How can a nanobody grip a surface that mixes small hydrophobic side chains with acids and exposed backbone? It has to cover the greasy parts without leaving polar groups stranded away from water. That is the problem posed by this site on a thioredoxin family protein from Corynebacterium.

Target sequence: MKQVELMVRATCGSCERVAAQIAPVVEQCGAQLTLVDVDASPSLNAEFGDRVPVVVIDGEEFACWEVDNADLAEALSE

Starting nanobody: EVQLVESGGGLVQAGGSLRLSCAASGFTVSSKIMTWYRQAPGKEREWVAAIMPGGWTVYADSVKGRFTISRDNSKNTVYLQMNSLKPEDTAVYYCNVAIYDDDDKPREYWGQGTQVTVSS

Predicted structure:
């Protein structure tokens, strides 16, 4: 089962939009979704803080800011 | 010690409502992402809803418009109001938090779960 992490900040409108956008695709593909607050971790803030939202699949960055749902579904099917 | 205790589950007829509670201790719910998951027998755990420290919320498509996640900071408690319940909502519901320790490593905490059964 693939693990999808969405890196977010508490005050991020695009994070809310992207979370709502990808949740159904992650669910349909049988993957697990986790939201991760980058401000809870100095290392996450350093790596992702300027680029949220970031989609990470099995520890590998897939996309930032915008996500194509068809590309996401294809990646989760591999 | 971090603890999450879910309550409010039960047996309800289709179309009915329930409110689940997740009482938290050992941390402040308003400062963390709080998440509800559910797991039906023989199925994978399914993400349901999350509420952010900034207050914005996000829902799985299957529950959008029917479920509402909220919190009461004075009681350190997160709620899931479930309306228009369907048999497919039958599951054990879990609340979840991830907390980073001094080594910048996440530790996930789960409650024991509360059973929701929706009869047709």
């Amino acid at each position: 089962m693939k693990q999808v992490e969405l890196m977010v900040r508490a005050t991020c409108g695009s994070c809310e939009r992207v979370a709502a956008q990808i949740a159904p695709v992650v669910e349909q593909c049988g993957a697990q979704l986790t939201l991760v607050d980058v401000d809870a971790s100095p290392s996450l803030n350093a790596e992702f803080g300027d680029r949220v939202p970031v989609v990470v699949i099995d520890g590998e960055e897939f996309a930032c800011w915008e996500v194509d749902n068809a590309d996401l579904a294809e990646a989760l099917s591999e | 010690e971090v603890q999450l205790v879910e309550s409010g589950g039960g047996l309800v007829q289709a179309g009915g409502s329930l409110r689940l509670s997740c009482a938290a201790s050992g941390f402040t719910v308003s400062s963390k992402i709080m998440t509800w998951y559910r797991q039906a027998p023989g199925k994978e755990r399914e993400w349901v809803a999350a509420i952010m420290p900034g207050g914005w919320t996000v829902y799985a498509d299957s529950v959008k418009g029917r479920f509402t996640i909220s919190r009461d900071n004075s009681k350190n408690t997160v709620y899931l109001q479930m309306n228009s319940l369907k048999p497919e909502d039958t599951a054990v519901y879990y609340c979840n938090v991830a907390i980073y320790d001094d080594d910048d490593k996440p530790r996930e905490y789960w409650g024991q779960g509360t059973q929701v059964t929706v009869s047709s």

Structures and binding changes alike come from computational modelling, not measurement. Numbering is sequential along each chain, not by an antibody scheme. Every mutation is in the binder, and each trial is compared with the baseline, the best design so far.

Is p.Asp104Tyr a predicted upgrade over the baseline? No, it is a sideways move and is not kept. In the binder's CDR3 loop, aspartate hydrogen-bonds to target Ser41 and Ser43. Tyrosine keeps the Ser43 backbone bond and trades Ser41 for packing against target Leu44 and a hydrogen bond to Glu47, apparently an even exchange.

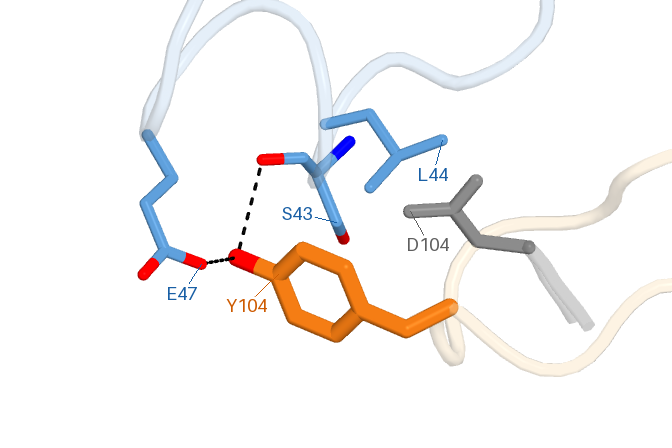
Overlay of p.Asp104Tyr on the new pose, with the old side chain gray, the new orange, and target Ser43, Leu44 and Glu47 blue. These views use one predicted model apiece and draw its polar contacts as dashes; some don't hold up in repeat predictions, and the text doesn't count them.

Is the p.Pro53Glu variant worse at binding? Yes, it is predicted to be worse. This CDR2 proline rests against target Ala10, which glutamate only grazes. Other contacts shift too: binder Met52 gains target Arg9 and Ala10, but binder Arg45 loses its backbone hydrogen bond to target Gln32.

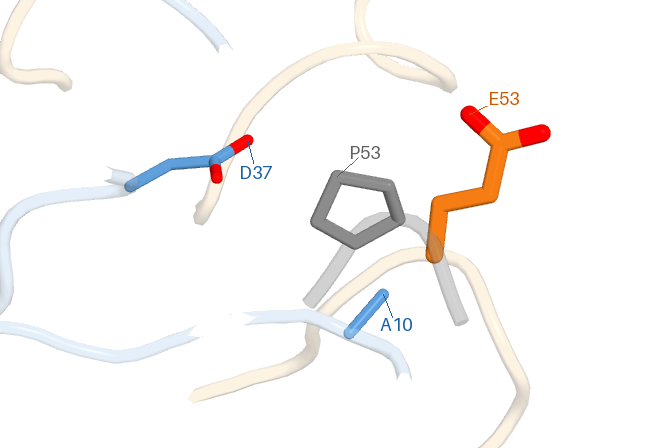
Mutation p.Pro53Glu beside target Ala10 and Asp37.

What is the verdict on p.Met52Val? Beneficial in the model, and it joins the baseline. Methionine in CDR2 lies against target Leu35, while the shorter valine hardly reaches it. The contacts do not explain the gain.

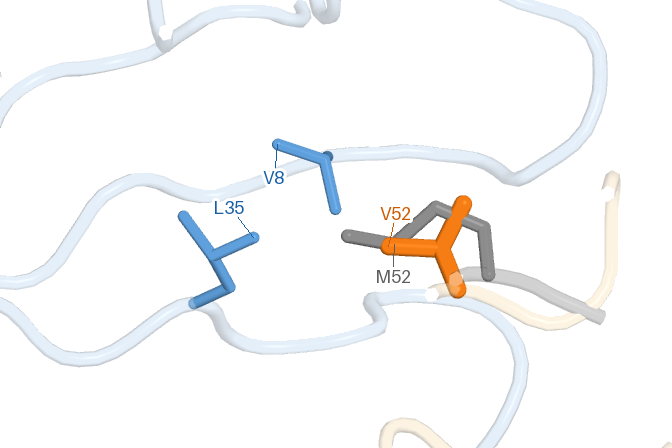
Mutation p.Met52Val beside target Val8 and Leu35.

Does p.Ile33Val make the association less stable? Yes, predicted stability falls. This CDR1 isoleucine spans target strand residues Leu35, Val36 and Asp37. Valine, one carbon smaller, lets go of Val36. Shorter reach may be the cost, although contacts also change elsewhere.

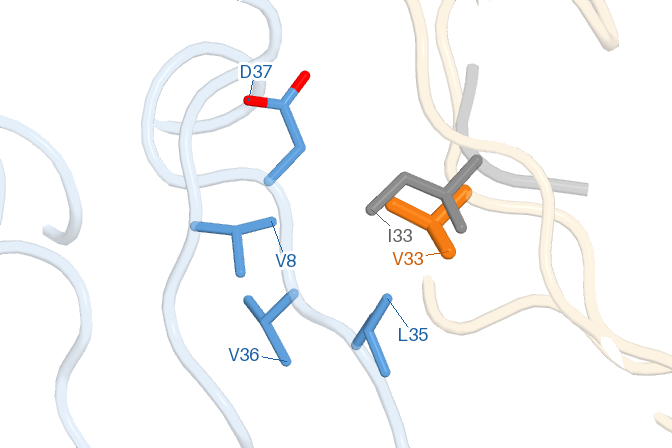
Mutation p.Ile33Val beside target Leu35, Val36 and Asp37.

Does p.Gly54Met strengthen binding? No, predicted binding gets much weaker. Glycine in CDR2 only brushes target Ala10. Methionine presses against Ala10 and Thr11, but binder Trp56 loses its hydrogen bond to the Ala10 backbone, suggesting that the long side chain unsettles its neighbor.

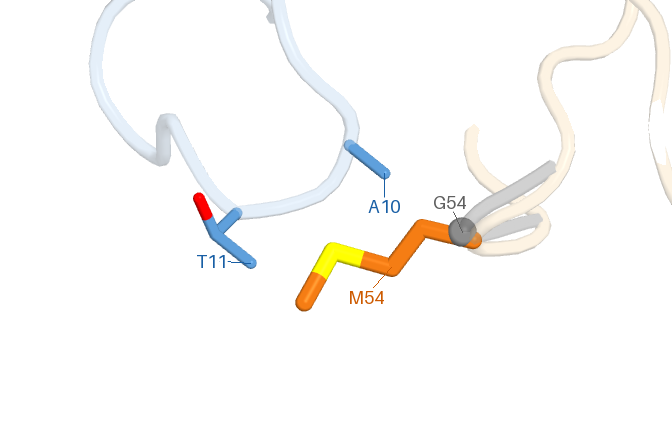
Mutation p.Gly54Met beside target Ala10 and Thr11.

Is p.Val58Tyr an upgrade for binding? No, it is a large predicted downgrade. The CDR2 valine sits against target Ala19 and Leu35, where a helix meets a strand. With tyrosine, the binder cannot be placed reliably, perhaps because the ring has too little room.

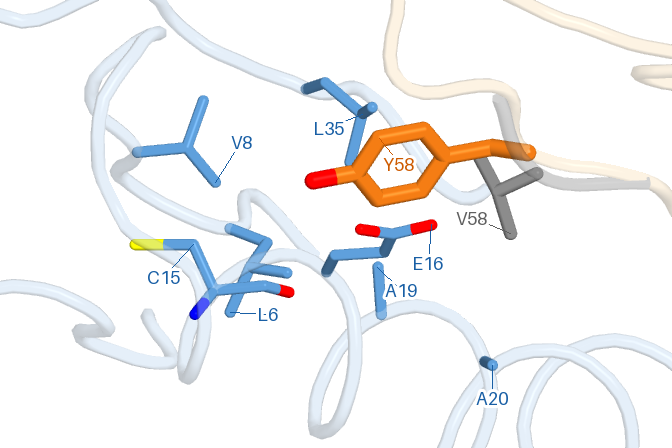
Overlay of p.Val58Tyr on the earlier pose, near target Ala19, Ala20 and Leu35.

Is the variant with p.Val52Arg and p.Pro53Asn worse at binding? Yes, far worse by prediction. The original CDR2 pair lightly touches target Leu35, Ala10 and Asp37, and the polar replacements yield no dependable complex. Added bulk, added charge or the loss of proline's rigidity could each contribute.

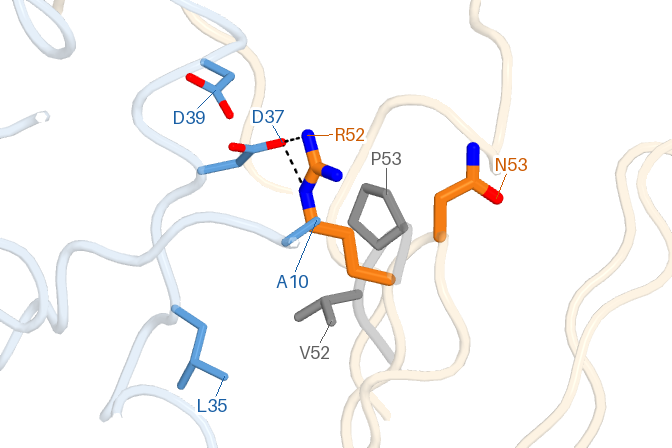
Mutations p.Val52Arg and p.Pro53Asn near target Ala10, Leu35 and Asp37.

What is the verdict on p.Ile33Asp with p.Gly54Leu? Strongly detrimental in the model. Binder Ile33 covers the target strand and Gly54 skims target Ala10, but the variant's placement is uncertain. An acid near target Asp37 and a bulky group near Ala10 are both plausible liabilities that this trial cannot separate.

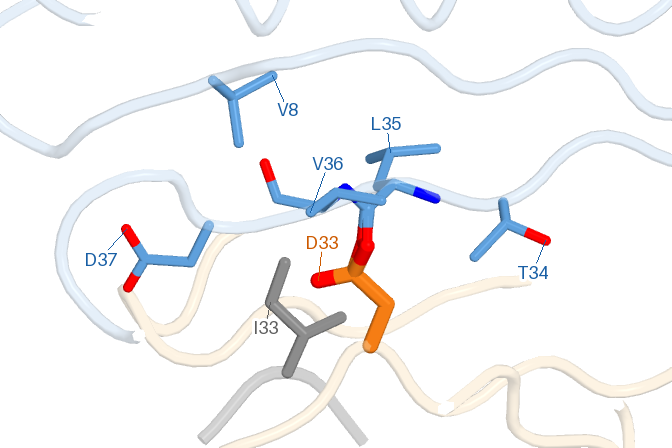
Mutation p.Ile33Asp near target Leu35, Val36 and Asp37.

Do p.Pro53Leu and p.Trp56Arg make the association less stable? Yes, it is predicted to be much less stable. Proline makes only glancing contacts, but the CDR2 tryptophan covers target Val8, Cys15, Glu16, Ala19 and Leu35 and hydrogen-bonds to the Ala10 backbone. No trustworthy pose emerges for the variant. Losing the ring is a likely cause, though leucine may share the blame.

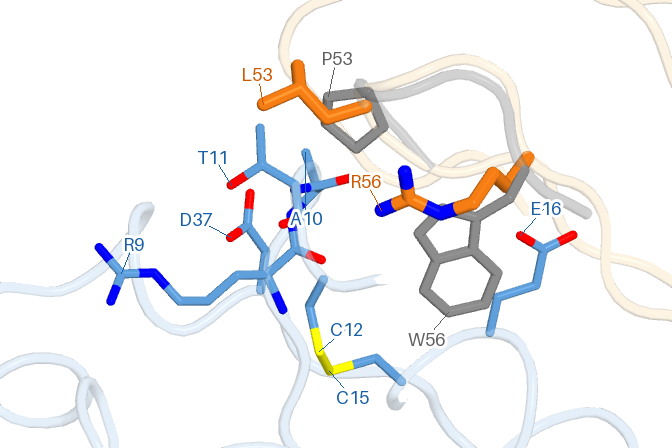
Overlay of p.Pro53Leu and p.Trp56Arg on the earlier pose, near target Ala10, Cys15 and Glu16.

Does p.Trp56Phe strengthen binding? No, computed binding gets weaker. Phenylalanine retains target Cys15 and Glu16 but gives up Val8, Ala19 and Leu35, and it has no ring NH to donate to the Ala10 backbone. Being aromatic is apparently not enough here.

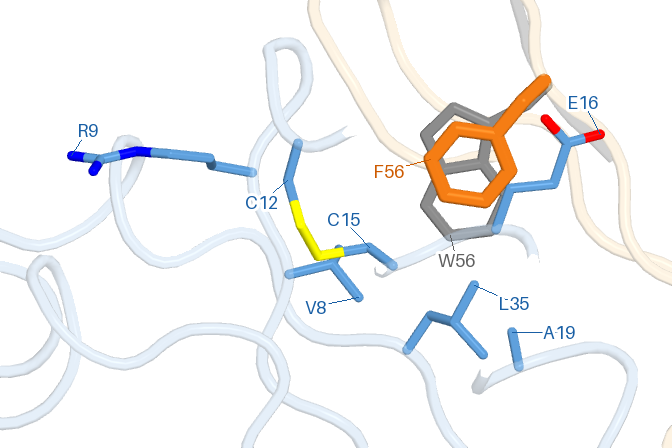
Mutation p.Trp56Phe among target Val8, Cys15, Glu16, Ala19 and Leu35.

Is p.Tyr100Asp an upgrade? No, it is a predicted downgrade. The CDR3 tyrosine lies across target Ala40, Ser41 and Leu44, and aspartate misses Leu44. Binder Pro106 picks up that leucine, but binder Asp104 loses hydrogen bonds to target Ser41 and the Ser43 backbone, so the ring may also help position its loop.

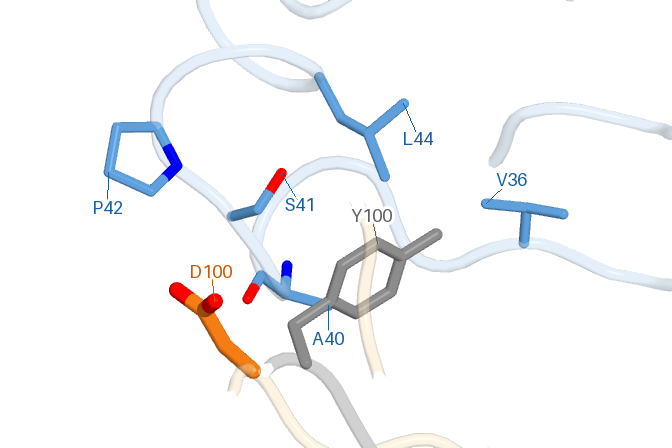
Mutation p.Tyr100Asp beside target Ala40, Ser41 and Leu44.

Is the p.Pro106Arg variant worse at binding? No, it is predicted to be better and becomes the baseline. This CDR3 proline has no consistent target contact, and arginine just grazes target Thr34, which explains little. A positive charge may suit this acidic target, or the loop may benefit from a freer backbone.

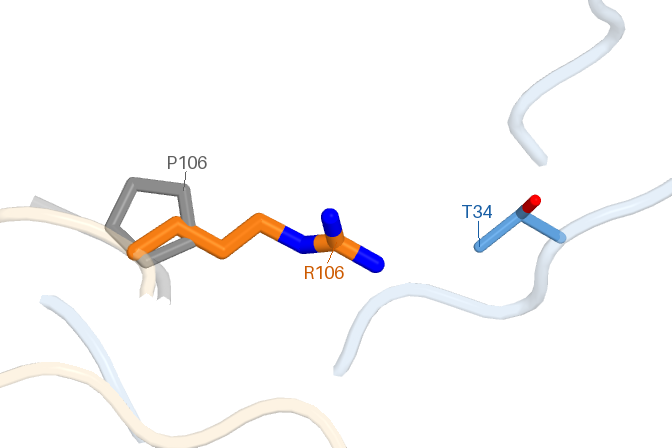
Mutation p.Pro106Arg near target Thr34.

What is the verdict on p.Val52Asp? Strongly detrimental to predicted binding. Valine sits at the edge of target Ala10 and Leu35, whereas aspartate leaves the binding arrangement unresolved. These nonpolar neighbors would probably offer a carboxylate little in return for the water it sheds.

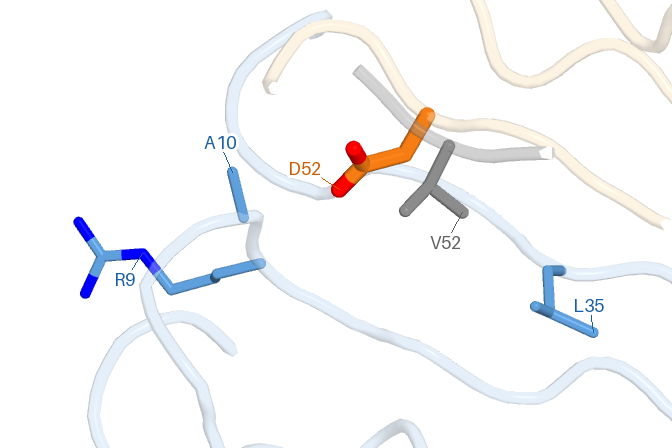
Mutation p.Val52Asp near target Arg9, Ala10 and Leu35.

Do p.Val58Phe and p.Tyr100His make the association less stable? Yes, modelled stability drops sharply. The mutations replace the valine against target Ala19 and Leu35 and the tyrosine against target Leu44, and no convincing complex results. Crowding at binder position 58 would match the earlier tyrosine result, but is not isolated here.

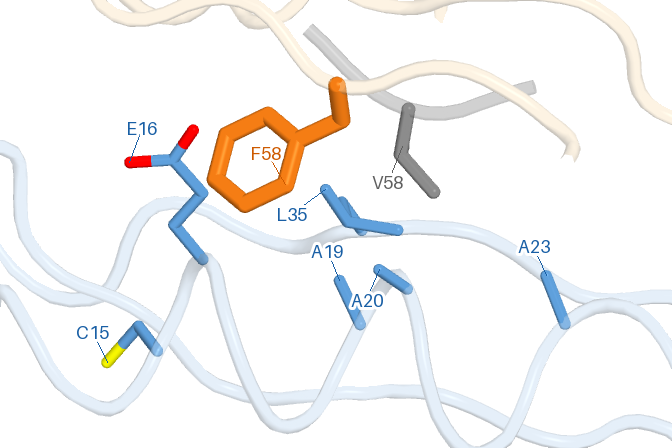
Mutation p.Val58Phe near target Ala19, Ala23 and Leu35.

Do p.Ala98His and p.Arg107Asp strengthen binding? No, predicted binding stays about the same, and neither is kept. Neither original CDR3 residue holds a steady target contact; afterwards, histidine brushes target Thr34 and aspartate remains unengaged. Binder Arg106 gains a salt bridge to target Glu5, without a net benefit.

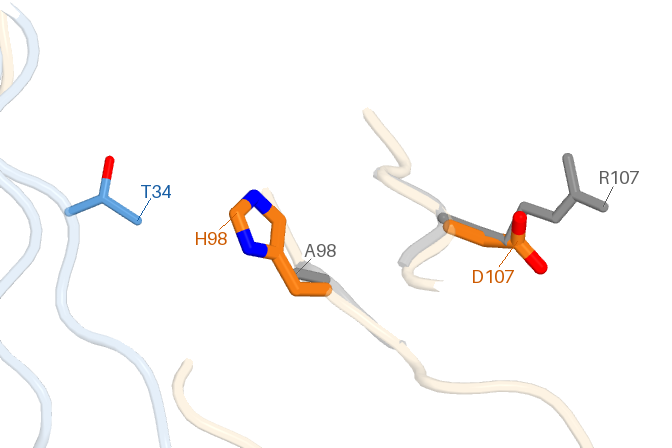
Mutations p.Ala98His and p.Arg107Asp with target Thr34.

Is p.Val58Arg with p.Tyr100Arg an upgrade? No, the prediction is a steep downgrade. Long, charged side chains replace residues that cover target Ala19, Leu35 and Leu44, and the new contacts cannot be assigned with confidence. The target's overall acidity apparently does not make these patches hospitable to this pair of arginines.

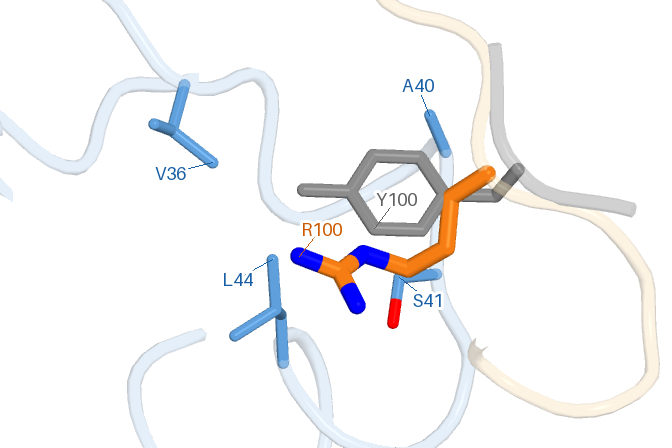
Overlay of p.Tyr100Arg on the earlier pose, near target Ala40, Ser41 and Leu44.

Is the variant with p.Gly54Thr and p.Glu108Asp worse at binding? No, it is computed to be better, and both mutations enter the baseline. Where glycine scarcely meets target Ala10, threonine nestles against Ala10 and Thr11 and hydrogen-bonds to the Ala10 backbone, although binder Ile33 loses target Val36. CDR3 position 108 has no lasting contact before or after. Threonine looks the likelier contributor, but is not tested alone.

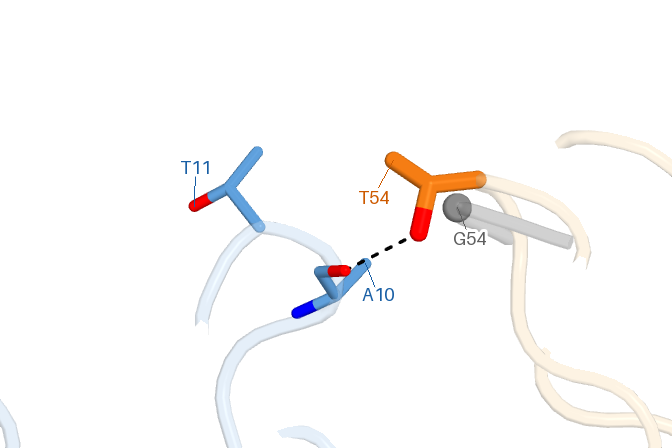
Mutation p.Gly54Thr beside target Ala10 and Thr11.

What is the verdict on p.Tyr100His? Detrimental, by prediction. Like aspartate, histidine keeps target Ala40 and Ser41 but loses Leu44, and a new salt bridge from binder Arg106 to target Glu5 does not compensate. Reaching that leucine seems to matter.

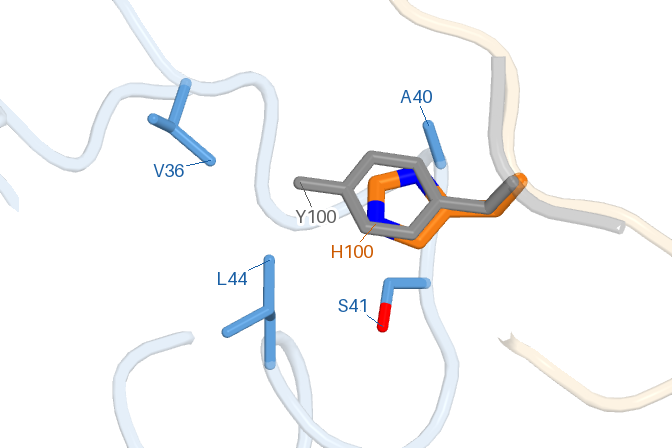
Mutation p.Tyr100His beside target Ala40, Ser41 and Leu44.

Does p.Ile33Pro make the association less stable? Yes, far less stable in the model. Proline still contacts target Leu35 and Asp37, but amid gains elsewhere, binder Val52 and Pro53 lose target Ala10, and binder Trp47 loses a backbone hydrogen bond to target Gln32. Proline's constrained backbone may distort how the binder sits.

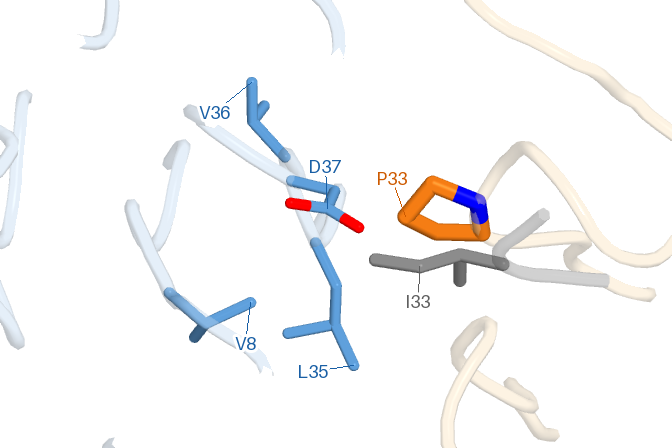
Mutation p.Ile33Pro beside target Leu35, Val36 and Asp37.

Which design comes out best? The one carrying p.Met52Val, p.Gly54Thr, p.Pro106Arg and p.Glu108Asp is predicted to bind far better than the start, with a confidently modelled interface.

Final nanobody: EVQLVESGGGLVQAGGSLRLSCAASGFTVSSKIMTWYRQAPGKEREWVAAIVPTGWTVYADSVKGRFTISRDNSKNTVYLQMNSLKPEDTAVYYCNVAIYDDDDKRRDYWGQGTQVTVSS

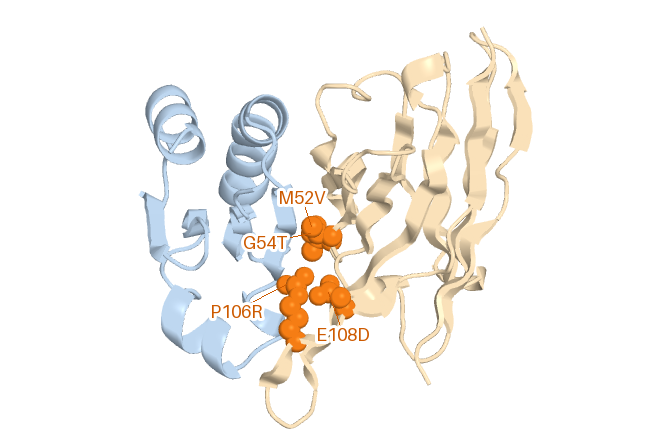
The final complex, with the target pale blue, the binder pale orange and the side chains that differ from the start as orange spheres.

What does this target want from a binder? The predictions favor closely fitted hydrophobic side chains around target Leu35: isoleucine at binder position 33, compact valine at 58, and tryptophan at 56, which also bonds to the target Ala10 backbone. Beside that alanine they favor binder Val52, Pro53 and probably the small hydrogen-bonding Thr54. In CDR3 they favor Tyr100 reaching target Leu44, and arginine over proline at 106, while position 104 accepts aspartate or tyrosine. Binder framework residues Arg45 and Trp47 add backbone hydrogen bonds to target Gln32, though neither is varied.

The predictions argue against charge at binder position 52, glutamate at 53, bulk at 54 or 58, smaller side chains at 56 or 100, and shortening Ile33 or replacing it with proline.